Q: The target is a bacterial TPM domain-containing protein, possibly just one domain of it, with this sequence: MRWYKNIYLGDNARKKKSAIIAKAEAHRFQHDIYFIVLSSTEGNLLEMMSAVQLLQPHYRQPYVWEKLFVVGIAKGYDEAVMTMAAVITDTYNATGAFDVAEYLGIRVDA

The starting binder is this antibody Fv: VH: QVQLVQSGPEVKKPGTSMKISCKASGFTFTDASIQWVRQARGQRLEWIGWINAENGKTNYAQKFQERVTITRDMSTSTAYMELSSLRSEDTAVYYCAASTDDGLLLEYWGQGTLVTVSS VL: DIQMTQSPSSLSASVGDRVTITCRASQSVDFLLNWYQQKPGRAPKLLIYAADILESGVPSRFSGSGSGTDFTLTISSLQPEDFATYYCQQVYSGRRTFGQGTKLEIK

Folding the sequences together gives this model.
């Protein structure tokens, strides 16, 4: 799992950023925590995934886990929707398209 | 080291109320949820409810919803569970338990408090 | 509330045996199921969370599996200290519920 250096943070997640990241890497339960993840599939889309959802065995497999690139963290579903919308809106306003990786300066090769 | 220390045993008459304390130490109290579980002698564990220590929000099992109140005092890092309209079937050991991971686990447990309800 | 039913209610086994305990939910709880061990006169202890993740310090002879409605706790080689009652708990609902317990006795 990789984390964007300038990650988008919902207001309720901001003060707990380091704890949220540490718990995710340790595969701990985190109620009401959501990650905005850059999709590795076609279309270069974002996915909203709960911290609890990431505990599923499928996501814990190394070949899945290492491809997860988190660009946002939120506490609460509504905050997660707004955080995802902020990433998409910033990308579109800056580029006229939905290439989130390009807008954020994320090098897929890095 | 994480510790949950509960108040001592109580003997109560039917129709009265009881209130148990659970004092936490060894972690940031406002990061935790405090949950309450009881066990009558030789019986299963029963989940009673929980409180979010940061914002005081509670959720109760349906069986207890009309009789239980869970509170906390952030200044003393202490949670409380009050059960009203006591009956003989409320005789049990009452546990508090805590998690710093938003209340999906019961990681740390208090020593238990025996409450006996008899006439 | 979601009802959790464990099977068997009790069992006896010898040291070194492989033991399995099942837990069934009245509706899907996805993978949001925890297992606890309780020894007589003591508070319960967390063993497994999220169906199959071992809590820190729990011996590797313990394992969990399942999703949806059917879950299994396995002890691969029973030790004398494993004499206890085992409880499953669903945490899918905001109103958690425990199974009735499985008492494991050492022959």
């Amino acid at each position: 799992m990789r984390w964007y250096k300038n990650i988008y943070l919902g207001d309720n997640a901001r003060k707990k950023k380091s704890a949220i990241i540490a718990k995710a890497e340790a595969h701990r339960f985190q109620h009401d925590i959501y990650f905005i993840v850059l999709s590795s599939t076609e279309g270069n889309l974002l996915e909203m995934m709960s911290a609890v959802q990431l505990l599923q065995p499928h996501y814990r497999q190394p070949y899945v886990w290492e491809k997860l690139f988190v660009v946002g963290i939120a506490k609460g579903y509504d905050e997660a929707v707004m955080t995802m919308a902020a990433v998409i809106t910033d990308t579109y306003n800056a580029t006229g398209a939905f290439d989130v990786a390009e807008y954020l300066g994320i090098r897929v090769d890095a | 080291q994480v510790q949950l220390v509960q108040s001592g045993p109580e003997v109560k008459k039917p129709g009265t109320s009881m209130k148990i304390s659970c004092k936490a130490s060894g972690f940031t109290f406002t990061d935790a949820s405090i949950q309450w579980v009881r066990q009558a002698r030789g019986q299963r564990l029963e989940w009673i409810g929980w409180i979010n220590a940061e914002n005081g929000k509670t959720n109760y099992a349906q069986k207890f919803q009309e009789r239980v109140t869970i509170t906390r005092d952030m200044s003393t890092s202490t949670a409380y569970m009050e059960l009203s309209s006591l009956r003989s079937e409320d005789t049990a050991v009452y546990y508090c338990a805590a998690s710093t991971d938003d209340g999906l686990l019961l990681e740390y447990w208090g020593q238990g408090t025996l409450v006996t309800v008899s006439s | 509330d979601i009802q959790m039913t464990q099977s068997p209610s009790s069992l006896s086994a010898s040291v070194g045996d492989r033991v399995t305990i099942t837990c069934r939910a009245s509706q899907s709880v996805d993978f949001l199921l925890n297992w606890y061990q309780q020894k007589p006169g003591r508070a319960p202890k967390l063993l497994i969370y999220a169906a199959d993740i071992l809590e820190s310090g729990v011996p590797s002879r313990f394992s969990g599996s399942g999703s949806g409605t059917d879950f299994t706790l396995t002890i691969s080689s029973l030790q004398p200290e494993d004499f206890a009652t085992y409880y499953c708990q669903q945490v899918y609902s905001g109103r958690r519920t425990f199974g009735q317990g499985t008492k494991l006795e050492i022959k």

Where do they meet?

A: On target loop residues K16, H27 through H31, and Q56, with helical K23, A26, V52, L55, P57 and R60 and strand residue K75 nearby. CDR-H3 and the light chain surround F29, while binder acids pair with K16, K23, R28 and R60. Binder residues carry H: or L: and are numbered sequentially along each chain; unprefixed residues are the target's. All structures and outcomes here are model predictions, and experiments might show something different.

Q: How does H:D101->E/H:L105->F/L:N34->S/L:Y49->S fare?

A: H:D101 forms salt bridges with K23 and R28, H:L105 rests on F29, and L:N34 grazes it. Framework residue L:Y49 lies against R28 and F29 and hydrogen-bonds to the H27 backbone. The variant scores far below the start. With no reliable pose, the loss cannot be traced to one swap.

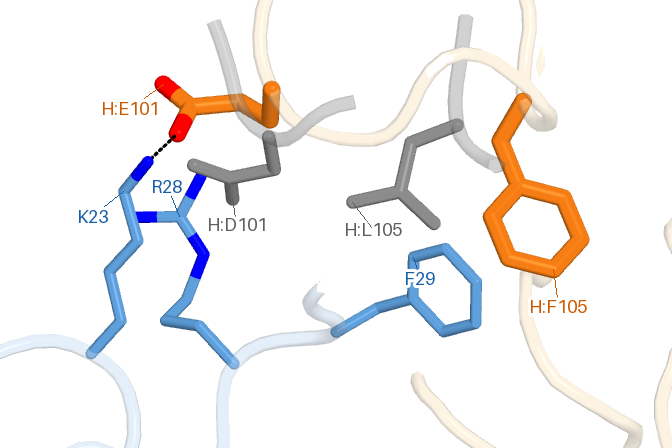
H:D101->E and H:L105->F near K23, R28 and F29, with old side chains gray, new ones orange and target residues blue. Dashes in these pictures mark polar contacts in a single prediction; some don't hold up in repeat predictions, and the text doesn't count them.

Q: What about L:F31->I/L:A50->I?

A: L:F31 in CDR-L1 covers V52, L55 and Q56, and L:A50 in CDR-L2 sits against F29. Predicted binding is much weaker, and the pose is uncertain. Isoleucine may be a poor substitute for a flat ring, or too bulky where alanine fits.

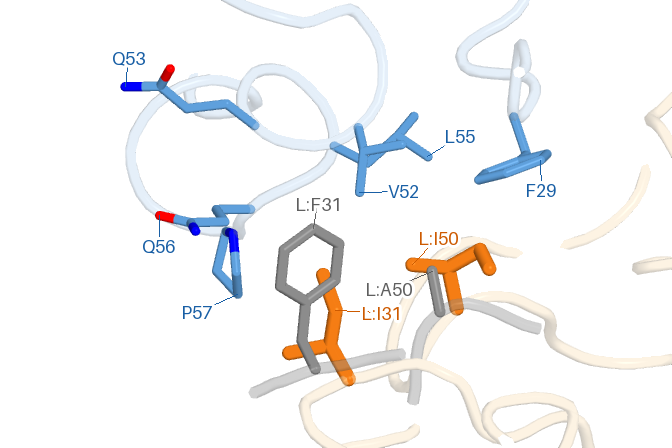
L:F31->I and L:A50->I with F29, V52, L55 and Q56.

Q: And L:F31->G/L:Y49->G?

A: These rings lie on the V52 patch and the H27 to F29 stretch, respectively. The predicted effect is strongly negative. No dependable pose emerges, but glycine offers no side chain to replace either ring's packing.

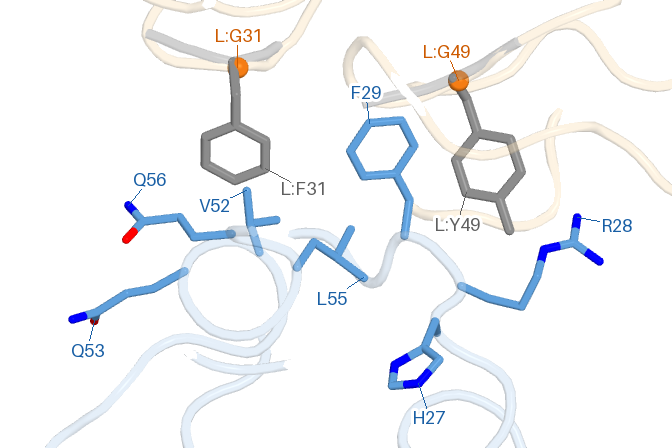
L:Y49->G and L:F31->G laid onto the earlier design's pose, near R28, F29, V52 and L55.

Q: What happens with H:D101->E/L:Y49->F?

A: The aspartate pairs with K23 and R28, and the tyrosine bonds to the H27 backbone. This variant comes out behind in the prediction, without a settled pose. Although the charge and ring survive, the longer acid or missing hydroxyl could upset those polar contacts.

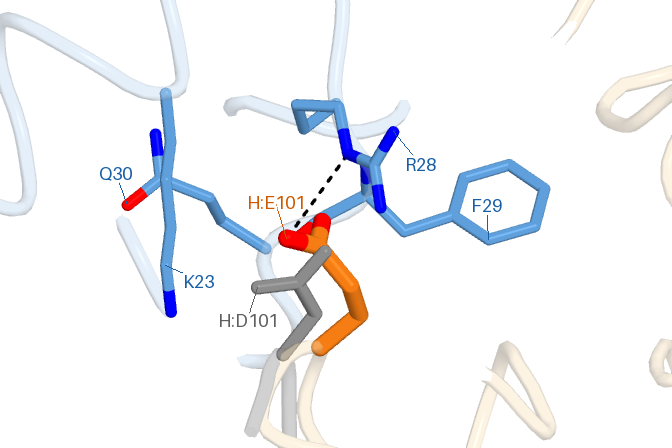
H:D101->E beside K23, R28 and F29.

Q: How about H:L105->W/L:F31->I?

A: The leucine touches F29, and the phenylalanine spans V52, L55 and Q56. The pair is predicted to destabilize the complex greatly. Its placement is unclear; tryptophan might crowd F29, and L:F31 again loses its ring.

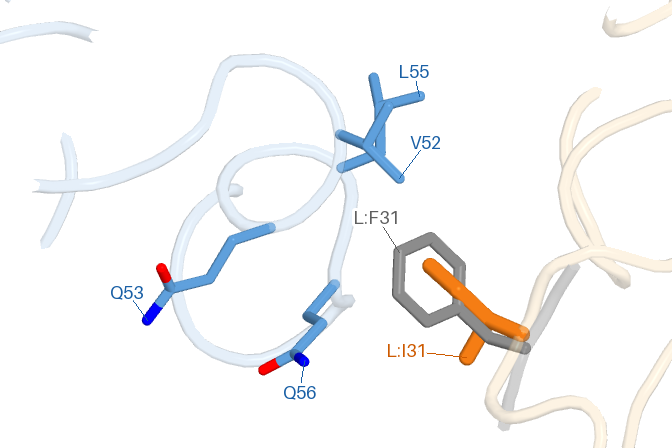
L:F31->I laid onto the earlier design's pose, by V52, L55 and Q56.

Q: What does H:L104->Y/L:I53->L do?

A: H:L104 in CDR-H3 contacts F29, and L:I53 in CDR-L2 leans on R60. The variant scores far above the start and becomes the best design so far. H:Y104 reaches H31 and V52 as well as F29, while L:L53 stays on R60. The tyrosine's broad ring plausibly fills space that leucine leaves open, though the two swaps are not separated here.

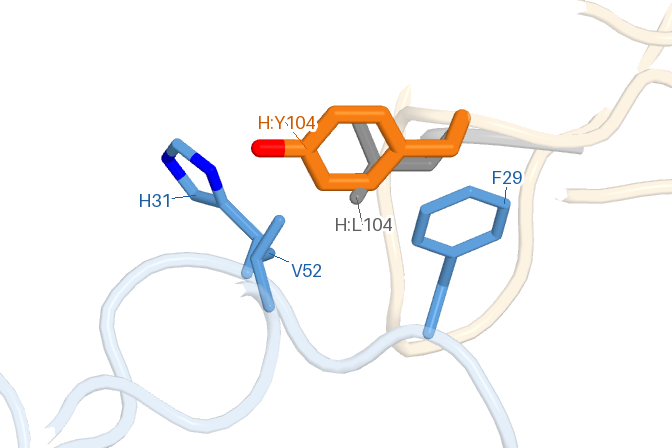
H:L104->Y among F29, H31 and V52.

Q: From there, what of H:E54->W/H:D102->Y/L:L32->F/L:N34->E?

A: In this design H:E54 skims K75, H:D102 and L:L32 lie against F29, and L:N34 brushes it. Predicted binding is far weaker. No trustworthy pose remains, so crowding or an unpaired charge near F29 is only a guess.

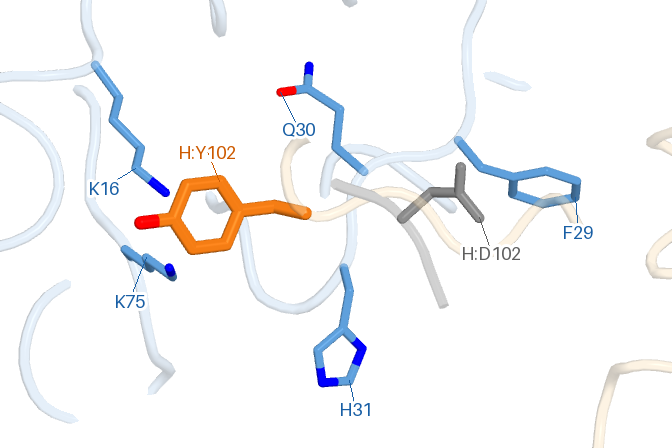
H:D102->Y laid onto the earlier design's pose, near F29, Q30 and H31.

Q: And H:G103->P alone?

A: This CDR-H3 glycine has no lasting target contact. The prediction is essentially unchanged, and glycine stays. Proline meets H31, H:D101 gains a K16 salt bridge and a backbone hydrogen bond with H31, and L:F31 reaches P57. However, H:Y104 loses H31, so gains and losses may cancel.

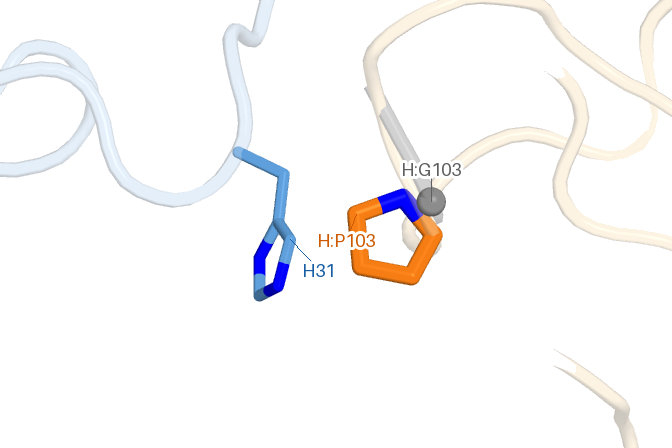
H:G103->P next to H31.

Q: How does H:D31->T/H:D102->W/H:L105->F/L:L32->H turn out?

A: H:D31 in CDR-H1 forms a salt bridge with K16, and the other three contact F29. It falls far behind the best design so far in the prediction. The pose is unresolved, but losing an acid and placing three rings around F29 could both be costly.

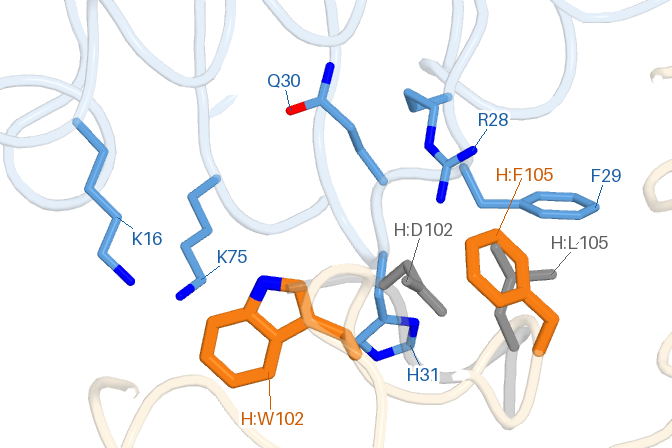
H:D102->W and H:L105->F laid onto the earlier design's pose, around R28, F29 and H31.

Q: What about H:Y104->V/L:Y49->F?

A: H:Y104 spans F29, H31 and V52, while L:Y49 bonds to H27 and covers R28 and F29. The predicted effect is large and negative, with no firm pose. Valine probably lacks the reach, and phenylalanine has no hydroxyl to donate a hydrogen bond.

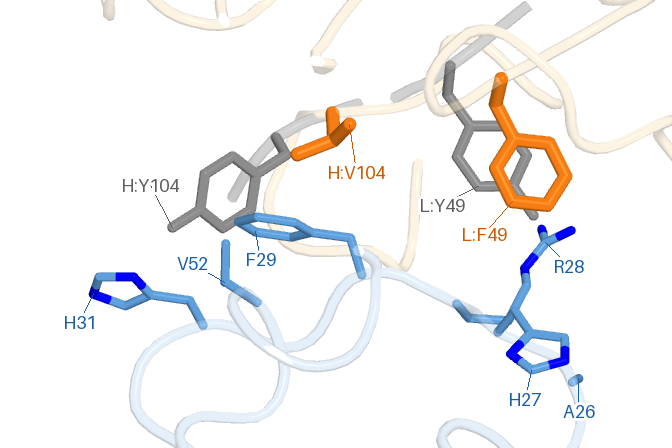
L:Y49->F and H:Y104->V with H27, R28, F29, H31 and V52.

Q: And H:Y104->A by itself?

A: The tyrosine starts on F29, H31 and V52. The variant scores below the best design so far. Alanine keeps only F29, suggesting that the wider coverage matters.

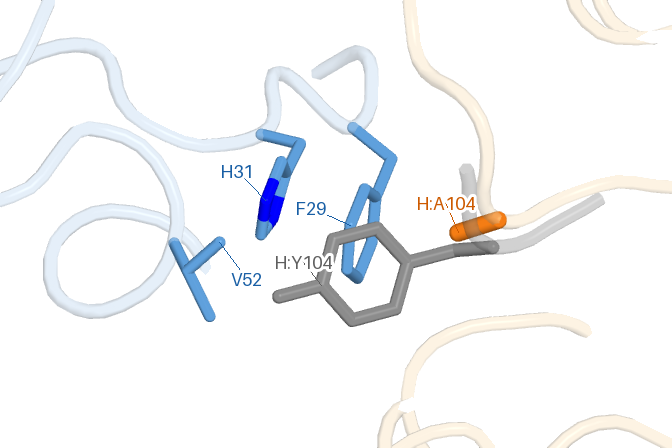
H:Y104->A facing F29, H31 and V52.

Q: What comes of H:D101->N/H:D102->E/H:Y104->F/L:Y49->F?

A: H:D101 pairs with K23, H:D102 touches F29, and the tyrosines flank F29, also reaching H31 and H27. The set is predicted to destabilize the complex severely and gives no credible pose. A charge and two hydroxyls vanish together, so this says little about H:F104 alone.

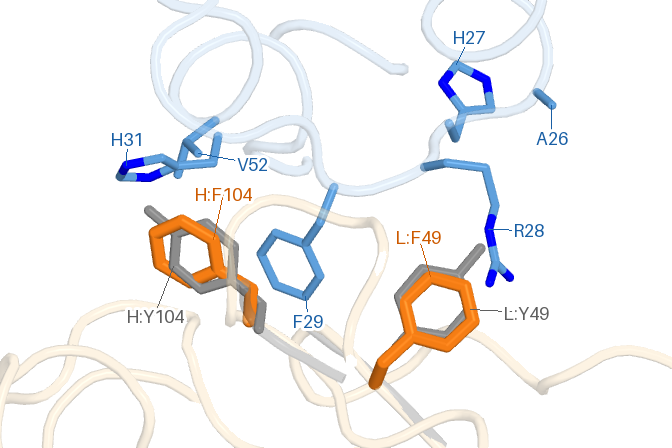
L:Y49->F and H:Y104->F laid onto the earlier design's pose, near H27, F29 and H31.

Q: How does H:Y104->G compare?

A: It replaces the same ring on F29, H31 and V52. Predicted binding is much weaker. Glycine hardly reaches F29; H:D101 trades its K23 salt bridge for packing on R28, and L:Y49 no longer packs against R28. Lost surface and a looser loop may explain why this costs more than alanine.

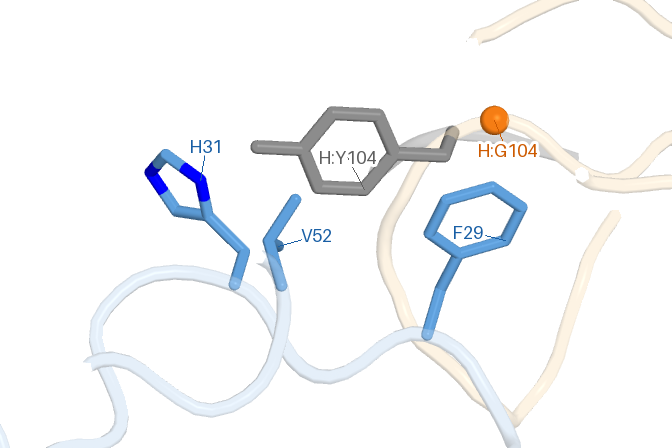
H:Y104->G with F29, H31 and V52.

Q: And H:D102->G?

A: The aspartate lies against F29 with no salt bridge. This variant comes out ahead in the prediction and is now the best design so far. Glycine only brushes H31, but H:D101 gains a backbone hydrogen bond with H31 while losing its K23 salt bridge, and L:Y49 gains a hydrogen bond to R28. Removing an unpaired charge beside a hydrophobic ring may help, as may extra backbone freedom.

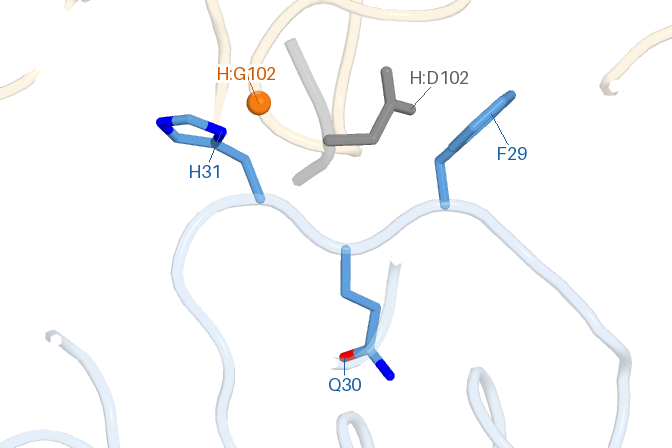
H:D102->G near F29, Q30 and H31.

Q: What about H:T100->Y/H:G102->D/H:Y104->L/L:L53->I?

A: H:T100 makes a backbone hydrogen bond to K23, H:G102 skims H31, H:Y104 covers F29, H31 and V52, and L:L53 touches H27 and R60. The variant scores far below the best design so far. H:Y100 scarcely meets K23, H:D102 rests on H31, H:L104 keeps only F29, and L:I53 only R60. Both recently gained hydrogen bonds disappear. Three swaps restore starting residues, which probably undoes the earlier gains.

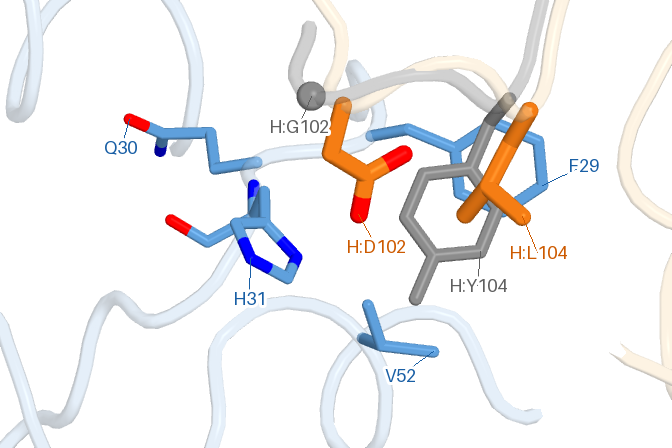
H:Y104->L and H:G102->D beside F29, H31 and V52.

Q: How does H:T30->D/H:G103->P/H:L105->I/L:G94->S fare?

A: H:L105 contacts F29, while the other three make no consistent target contact. The predicted effect is positive, and all four carry forward. H:P103 meets H31, H:I105 keeps F29, and H:D30 and L:S94 still lack steady contacts. H:W50 gains packing on H31 and H:E54 a salt bridge with K75; H:D101 regains K23 but loses its backbone bond with H31. Proline, neutral earlier, may shape the loop better beside H:G102, but no single swap can take the credit.

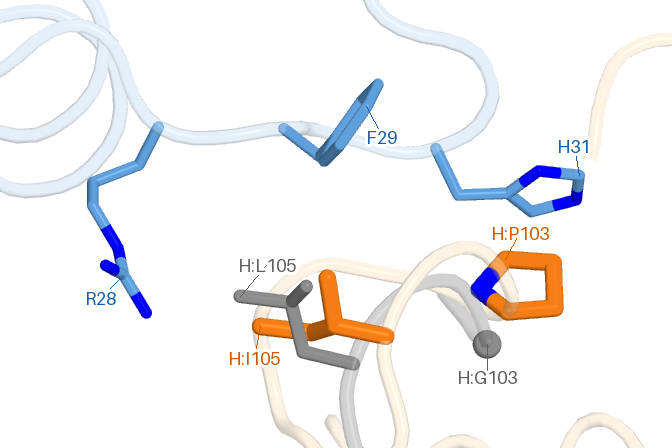
H:L105->I and H:G103->P near R28, F29 and H31.

Q: Which design is best overall?

A: That last variant, which scores far above the start and has a confidently modelled interface. It carries H:T30->D/H:D102->G/H:G103->P/H:L104->Y/H:L105->I/L:I53->L/L:G94->S.

Its sequence is: VH: QVQLVQSGPEVKKPGTSMKISCKASGFTFDDASIQWVRQARGQRLEWIGWINAENGKTNYAQKFQERVTITRDMSTSTAYMELSSLRSEDTAVYYCAASTDGPYILEYWGQGTLVTVSS VL: DIQMTQSPSSLSASVGDRVTITCRASQSVDFLLNWYQQKPGRAPKLLIYAADLLESGVPSRFSGSGSGTDFTLTISSLQPEDFATYYCQQVYSSRRTFGQGTKLEIK

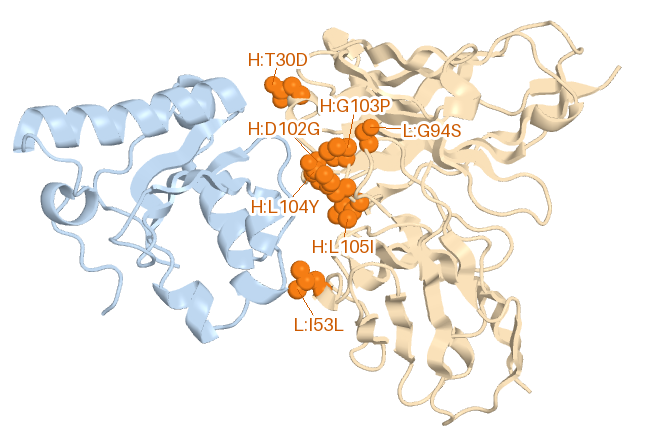
The whole final complex, with the target pale blue, the binder pale orange and side chains that differ from the start as orange spheres.

Q: So what does this target want from a binder?

A: The predictions favor a snug enclosure of F29 and H31. The clearest need is a large side chain at H:104, where tyrosine spans F29, H31 and V52 and finally hydrogen-bonds to H31. They favor glycine over aspartate at H:102, with proline accepted beside it. The best design also keeps aliphatic H:I105, L:L32 and L:A50 on F29, aromatic L:F31 on the V52 patch, and L:Y49 bonding to H27 and R28.

Around that core, acids meet the target's positive charges: H:D31 with K16, H:E54 with K75, H:D101 with K23 and R28, H:E107 and L:E55 with R28, and L:D52 with R60.

The predictions argue against shrinking H:Y104. Adding bulk at the other positions around F29, or replacing L:F31, L:Y49 or H:D101, also looks risky, though that evidence comes only from combined swaps with uncertain poses.